The target was the ribonuclease P protein component from Candidatus Moranbacteria.

Target sequence: MLTARFRLKNKKNFSKAFRQGKTVSNEALIMKYDEAGAGELKIGFSVGLKYSKKSSERNRVKRWMREAVRPLLGKIKRGYQIIFLVNSKFPYKQMSYSLIKEKLEDLLTRAKLLK

Starting binder: QEYEDEYIAAFESLSPEERKDYEKFVIALLDDFDDMEFFGDFSPSQQIQFYDWIASMGLVALEQIDDEEEREYIIKRLEAIEEIREELEEEASQ

Predicted structure:
């Protein structure tokens, strides 16, 4: 009952997100991006439970991704919404701020999202 | 009508591996959407757009998933998004 009503209410949105979204990835990170309102830039950072069951580790990686993006903000094209996700196959023990910075810049470059 | 045709075309353009990767990506988002790190302050309207994007991806994942427990989980998380969205709509209307 709730499921059918929910699907009906939101059905119009998902083909647009599905069709327009693009994905690029490397061994450490996955980036999905899509068009947004003109001049807007929305960026989110996420880590799944399969990457680590320790919230401290997940929060650290999310913070590293956010801090790696901060110096690049002025260079990122506007009109986009972006989600960065950790590749669950990449071990936490090998993750570092410097690696995340390198891999995040790689994704933005390959997606042509840098001015 | 054209909206539905675009949806069918987008869905059918994915390989089996791409559909599986999409499912994994969406489940990770649904695990974490209420604890995501955002860059800067989003207006209520901008937050609504972002949550609608996540919800749309969750609805697409439901079309591909047969496991009942996994389906129930996705539905529960989508309902949580709808609650957040309704609160944001109230804020945006003030």
């Amino acid at each position: 009952m709730l499921t059918a009503r929910f699907r009906l209410k939101n059905k119009k949105n998902f083909s647009k997100a599905f069709r327009q979204g693009k994905t690029v990835s490397n061994e450490a990170l996955i980036m999905k991006y899509d068009e947004a309102g003109a001049g807007e830039l929305k960026i989110g950072f996420s880590v799944g439970l399969k990457y680590s069951k320790k919230s401290s580790e997940r929060n650290r990686v999310k913070r590293w991704m956010r801090e790696a993006v901060r110096p690049l903000l002025g260079k990122i094209k506007r009109g986009y919404q972006i989600i960065f996700l950790v590749n669950s196959k990449f071990p936490y023990k090998q993750m570092s701020y410097s690696l995340i910075k390198e891999k995040l810049e790689d994704l933005l470059t390959r997606a042509k999202l840098l001015k | 009508q054209e909206y539905e045709d675009e949806y069918i075309a987008a869905f059918e353009s994915l390989s089996p591996e791409e559909r599986k990767d999409y499912e994994k990506f969406v489940i990770a988002l649904l695990d974490d959407f209420d604890d995501m790190e955002f860059f800067g302050d989003f207006s209520p309207s901008q937050q609504i757009q972002f949550y609608d994007w996540i919800a749309s991806m969750g609805l697409v994942a439901l079309e591909q998933i047969d496991d009942e427990e996994e389906r129930e989980y996705i539905i529960k998380r989508l309902e949580a998004i709808e609650e957040i969205r309704e609160e944001l709509e109230e804020e945006a209307s003030q």

All structures and outcomes were computed rather than measured, with each effect inferred by comparing predicted interfaces.

Step 1 changed the binder's L to I at position 14 and E to S at position 37, and the pair was predicted to bind worse than the start. L14 had rested on target F18, while E37 had paired its backbone with target F45 and lain against K62. Serine may have been too short to cover that surface, but the variant had no reliable pose and neither mutation was tested alone.

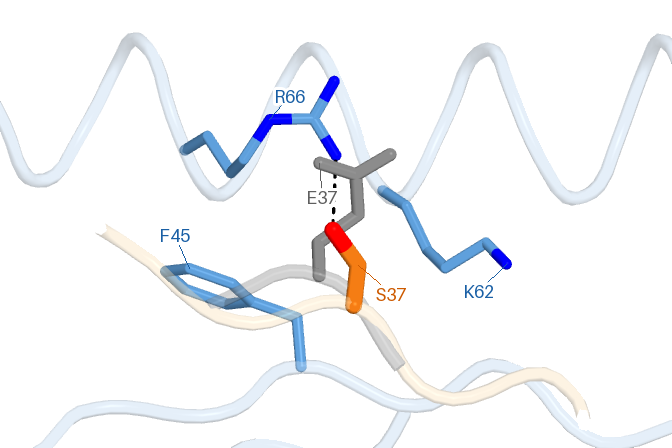
E to S at position 37, with the old side chain in gray, the new one in orange and target F45, K62 and R66 in blue. In every panel, a dashed line is a polar contact in that particular model; the text goes by what most predictions agree on, which may be fewer bonds.

Step 2, E to A at position 6, underperformed the starting design in silico. E6, in the first helix, had only grazed target S15 and R19, and the variant could not be placed with confidence. Such light contacts did not explain the loss.

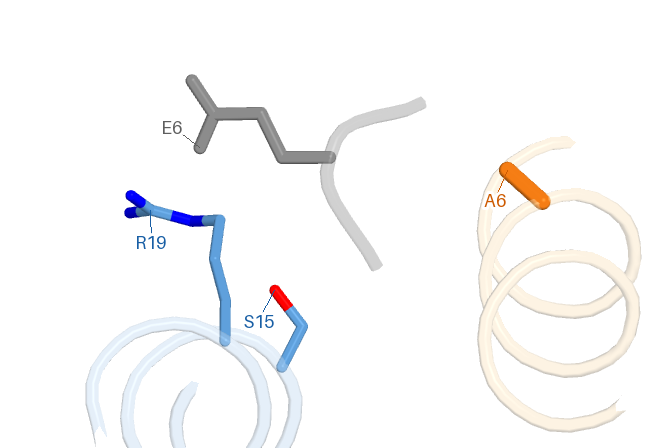
E to A at position 6, with the variant laid onto the earlier pose beside target S15 and R19.

Step 3 combined Y to W at position 22 with S to W at position 56 and was predicted to destabilize the complex. Binder Y22 had hardly reached target K32, whereas S56, in the third helix, had hydrogen-bonded to the backbone of target N13 and F14. A bulky indole may not have fitted there, though the pose was uncertain and either tryptophan could have been responsible.

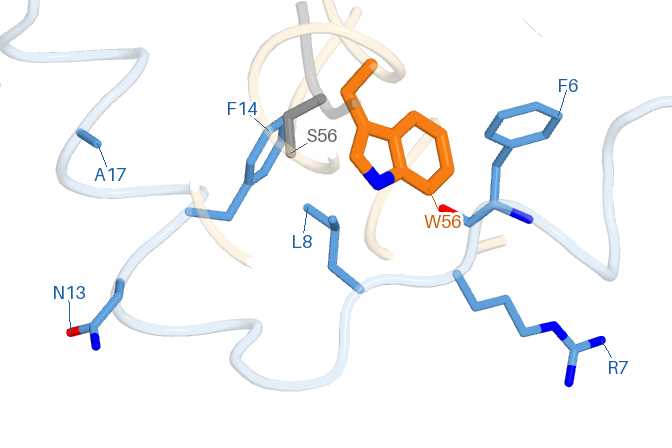
S to W at position 56, among target F6, R7, L8, N13, F14 and A17.

Step 4, F to A at position 39, was predicted to bind far better and became the running best. In the binder's strand, F39 had lain against target F45, R66, R70 and L73. Alanine kept the F45 contact and the backbone pairing with target I43. New hydrogen bonds appeared on either side, from the backbone of binder F38 to target R66 and from binder D41 to the backbone of target L41, although binder V60 left target F14. Removing the ring probably let the strand settle more fully along the target's own strand.

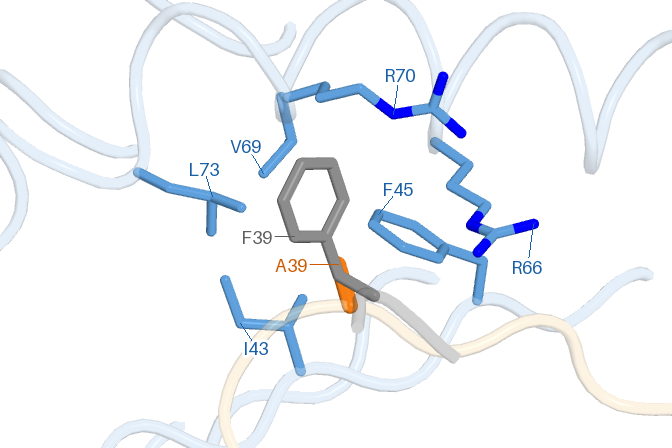
F to A at position 39, with target I43, F45, R66, V69, R70 and L73.

Step 5, E to S at position 17, left predicted binding about the same and was not kept. Neither side chain made lasting contact with the target from this site in the second helix.

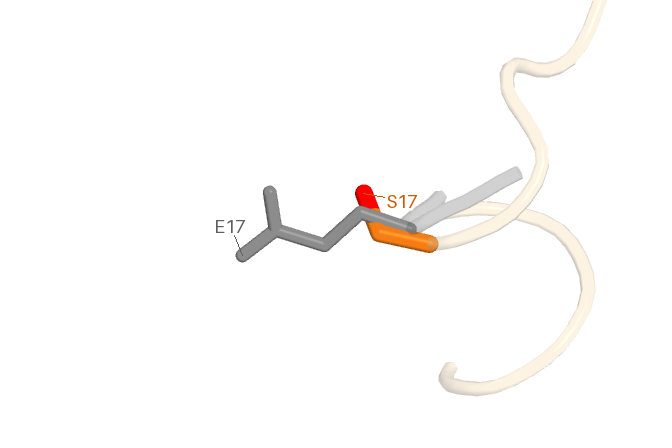
E to S at position 17, with no target residue near enough to draw.

Step 6 paired E to Y at position 37 with E to D at position 79, giving what was expected to be a much weaker binder. In the running best, E37 had formed a salt bridge with target R66 alongside its contacts with F45 and K62, while binder E79 had no regular partner. Losing an acid beside two basic residues was the likelier cause, but no dependable pose was available to check this.

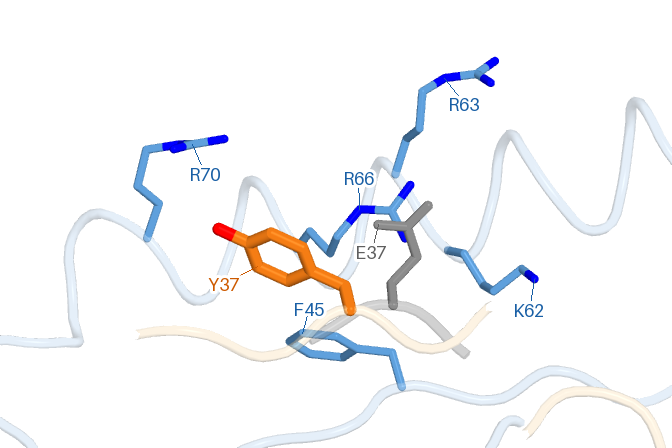
E to Y at position 37, near target F45, K62, R63, R66 and R70.

In step 7, A to D at position 28 and Q to A at position 46 performed on a par with the running best in silico and were set aside. D28 retained alanine's contact with target L85 and also reached G48. A46 still touched target K42 but gave up glutamine's hydrogen bond to target E40, which binder D41 now leaned on. The mutations may each have been neutral, or may have offset one another.

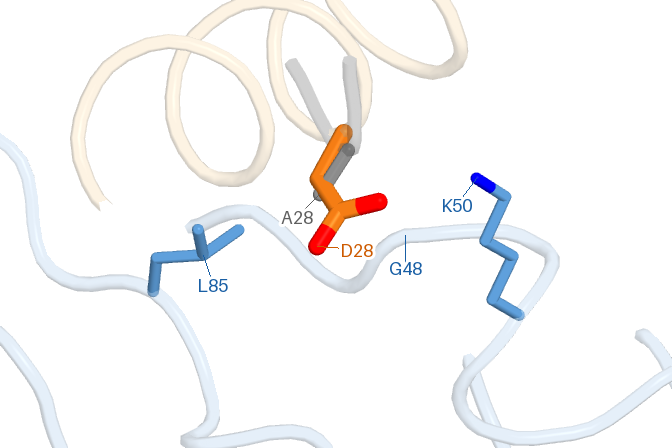
A to D at position 28, beside target G48, K50 and L85.

Step 8, D to H at position 32 with F to Y at position 38, was predicted to destabilize the complex greatly. Binder D32 had hydrogen-bonded to target S46 and the V47 backbone and formed a salt bridge with K62, and binder F38 had covered target G44. Histidine, larger and usually neutral, seemed unlikely to sustain the aspartate's network. With the pose unresolved, the tyrosine's added hydroxyl could not be ruled out either.

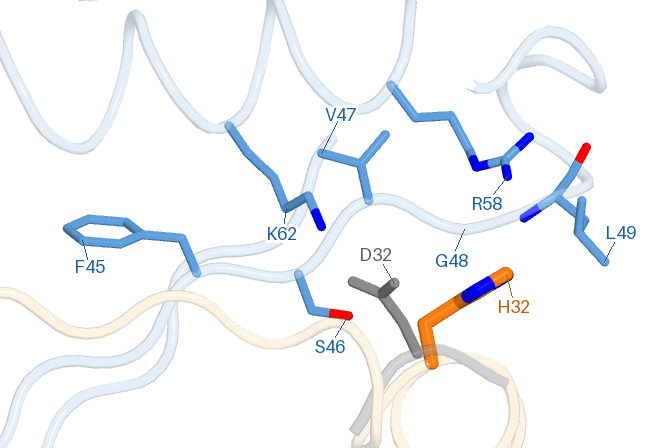
D to H at position 32, with target F45, S46, V47, G48, L49, R58 and K62.

Step 9 introduced L to W at position 29 and S to L at position 56, and underperformed by a wide margin in silico. In the running best, L29 had met target I83 and S56 had met target A17. Both replacements added bulk, which suggested crowding, but the variant found no convincing placement and the two effects could not be separated.

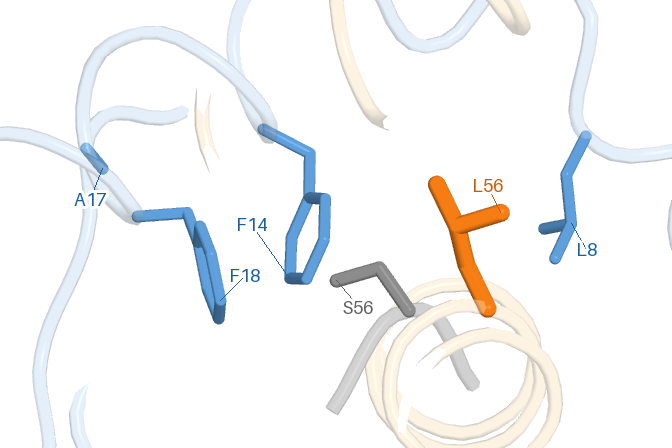
S to L at position 56, near target L8, F14, A17 and F18.

Step 10, F to M at position 50, was expected to give a weaker binder. From the third helix, F50 had spanned target K42, G44, Q81, I82 and I83, of which methionine reached only K42 and I83. Binder D32 and M36 also lost their hold on target S46, and binder F25 on I83. A broad, flat ring apparently filled this face of the target's sheet better than a flexible chain.

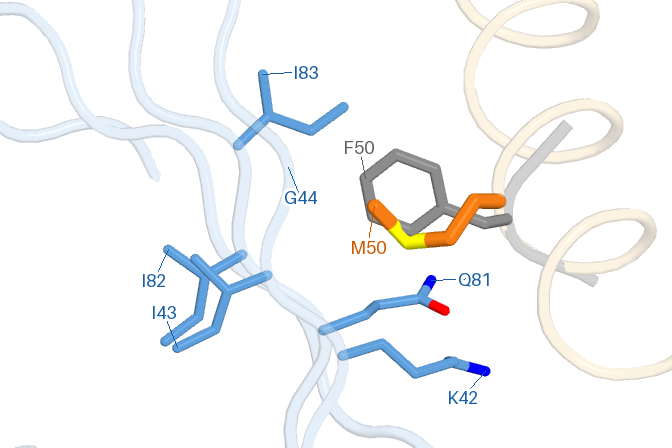
F to M at position 50, against target K42, I43, G44, Q81, I82 and I83.

With A to L at position 28, step 11 was predicted to bind far worse. The alanine, in the second helix, had sat against target L85, and the leucine variant gave no trustworthy pose. Since aspartate had been tolerated in step 7, the site seemed to accept a short polar side chain but not a bulkier, greasy one.

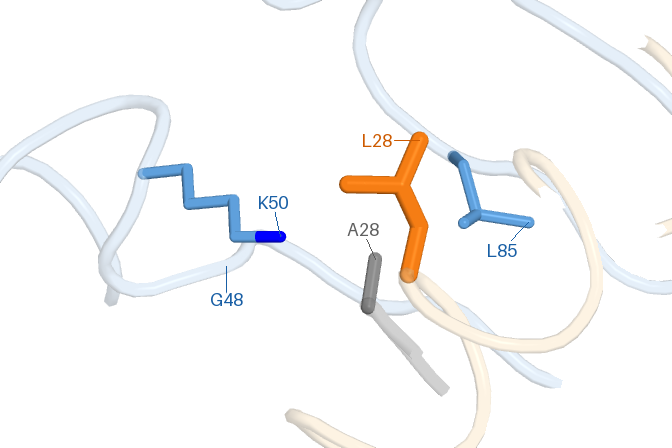
A to L at position 28, beside target G48, K50 and L85.

Step 12, F to Y at position 42, underperformed the running best in silico. This loop phenylalanine had rested on target K42 and I43. Tyrosine stayed on K42 and hydrogen-bonded to the I43 backbone, but binder F25, M36 and F38 lost contact with target I83, S46 and G44, respectively. Accommodating the hydroxyl may have cost more in packing than the new bond returned.

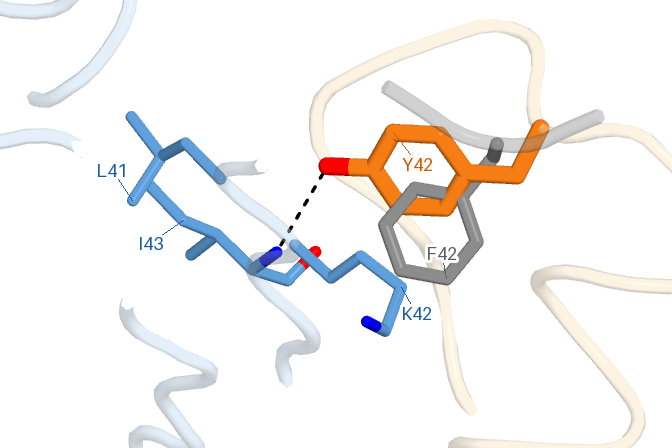
F to Y at position 42, with target L41, K42 and I43.

Step 13, Q to N at position 1, made no appreciable difference to predicted binding and was dropped. Neither amide engaged the target from the binder's N-terminus. The fourth helix picked up contacts with target M1, L2 and R5, without evident benefit.

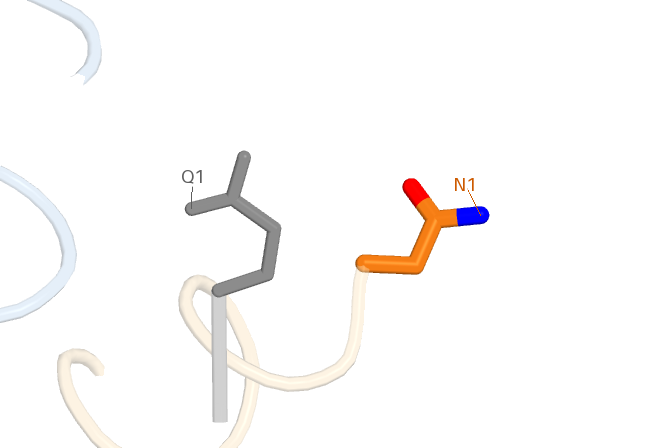
Q to N at position 1, with the old binder laid onto the new pose and no target residue close enough to show.

Step 14 made two mutations, F to L at position 42 and R to K at position 85, and was predicted to destabilize the complex. Leucine held on to target K42 but not I43, and lysine lost arginine's glancing contact with target N13. Hydrogen bonds from binder D32 to target S46 and from binder F38 to target R66 also disappeared. Together with step 12, this suggested that phenylalanine's exact shape helped seat the neighboring strand, though position 85 may have contributed.

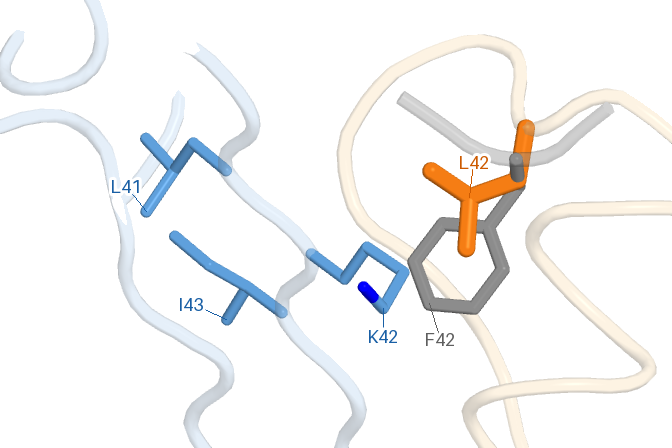
F to L at position 42, with target L41, K42 and I43.

In step 15, E to A at position 4 and F to M at position 50 were predicted to bind worse together. Alanine gave up the first-helix glutamate's contact with target F14, and methionine again fell short of target G44, Q81 and I82. Binder D41 also lost a salt bridge with target R78. The methionine had been unfavorable by itself in step 10, so the effect of position 4 remained unclear.

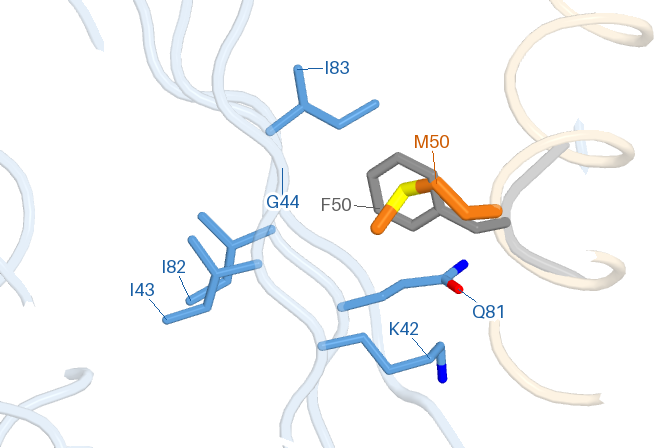
F to M at position 50, shown with target K42, I43, G44, Q81, I82 and I83.

Step 16, E to Q at position 63, roughly matched the running best in silico and was not adopted. The neutral amide removed a salt bridge between the third helix and target R7, so that charge pair appeared to contribute little.

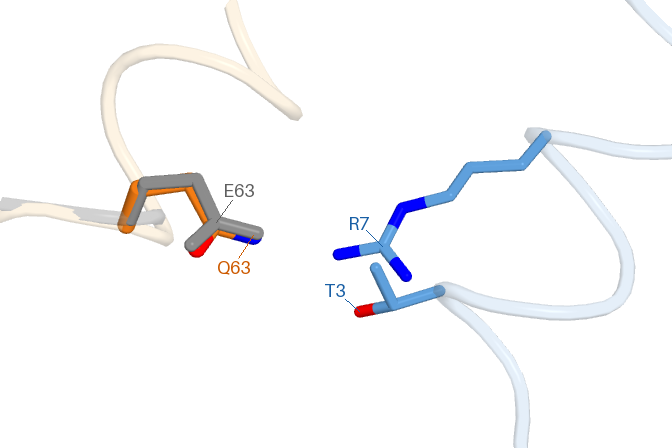
E to Q at position 63, near target T3 and R7.

Step 17 combined A to D at position 28 with L to V at position 29, outperformed the running best in silico and replaced it. The two second-helix positions kept their partners, target L85 and I83, respectively. Farther away, binder L59 gained contact with target N10 and binder V60 with target F14, while binder D41 lost a hydrogen bond to target L41 but kept its backbone pairing. The smaller valine may have let the helices settle, and aspartate may have suited the nearby target K50. Aspartate had brought no net gain in step 7, however, and neither mutation was tested alone.

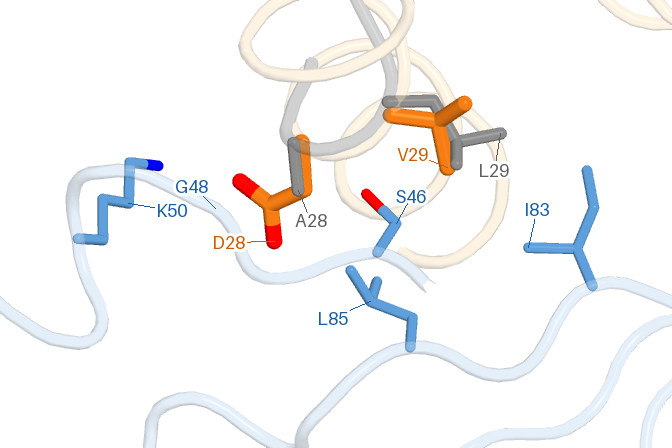
A to D at position 28 and L to V at position 29, with target S46, G48, K50, I83 and L85.

The best design overall carried A to D at position 28, L to V at position 29 and F to A at position 39. It had a confidently modelled interface and was predicted to bind far better than the start.

Final binder: QEYEDEYIAAFESLSPEERKDYEKFVIDVLDDFDDMEFAGDFSPSQQIQFYDWIASMGLVALEQIDDEEEREYIIKRLEAIEEIREELEEEASQ

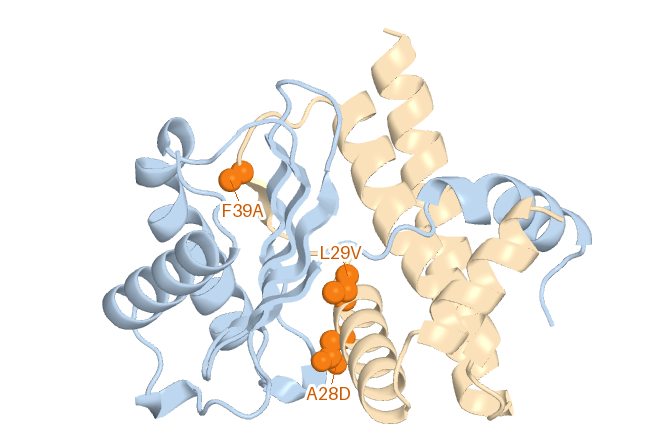
The whole final complex, with the target in pale blue, the binder in pale orange and the side chains that differ from the start as orange spheres.

The predictions favored a binder whose strand and following loop, at positions 37 to 41, paired backbone to backbone with target F45, I43 and L41. A small side chain at binder position 39 gave the clearest gain. Acids at positions 32 and 37 complemented target K62 and R66, although they were only ever replaced alongside other mutations. Phenylalanine was preferred at position 50, over the sheet around target I83, and at position 42, beside target K42 and I43. Binder F25, M36 and W53, never varied, also covered target I83, and compact residues suited positions 28 and 29, where aspartate with valine did best. The changes to avoid were a large ring at 39, leucine at 28, methionine at 50 and tyrosine at 42 and, less certainly, leucine at 42, loss of the acids at 32 or 37, and added bulk at 29 or 56. Alanine at position 6 was also disfavored, for no clear structural reason.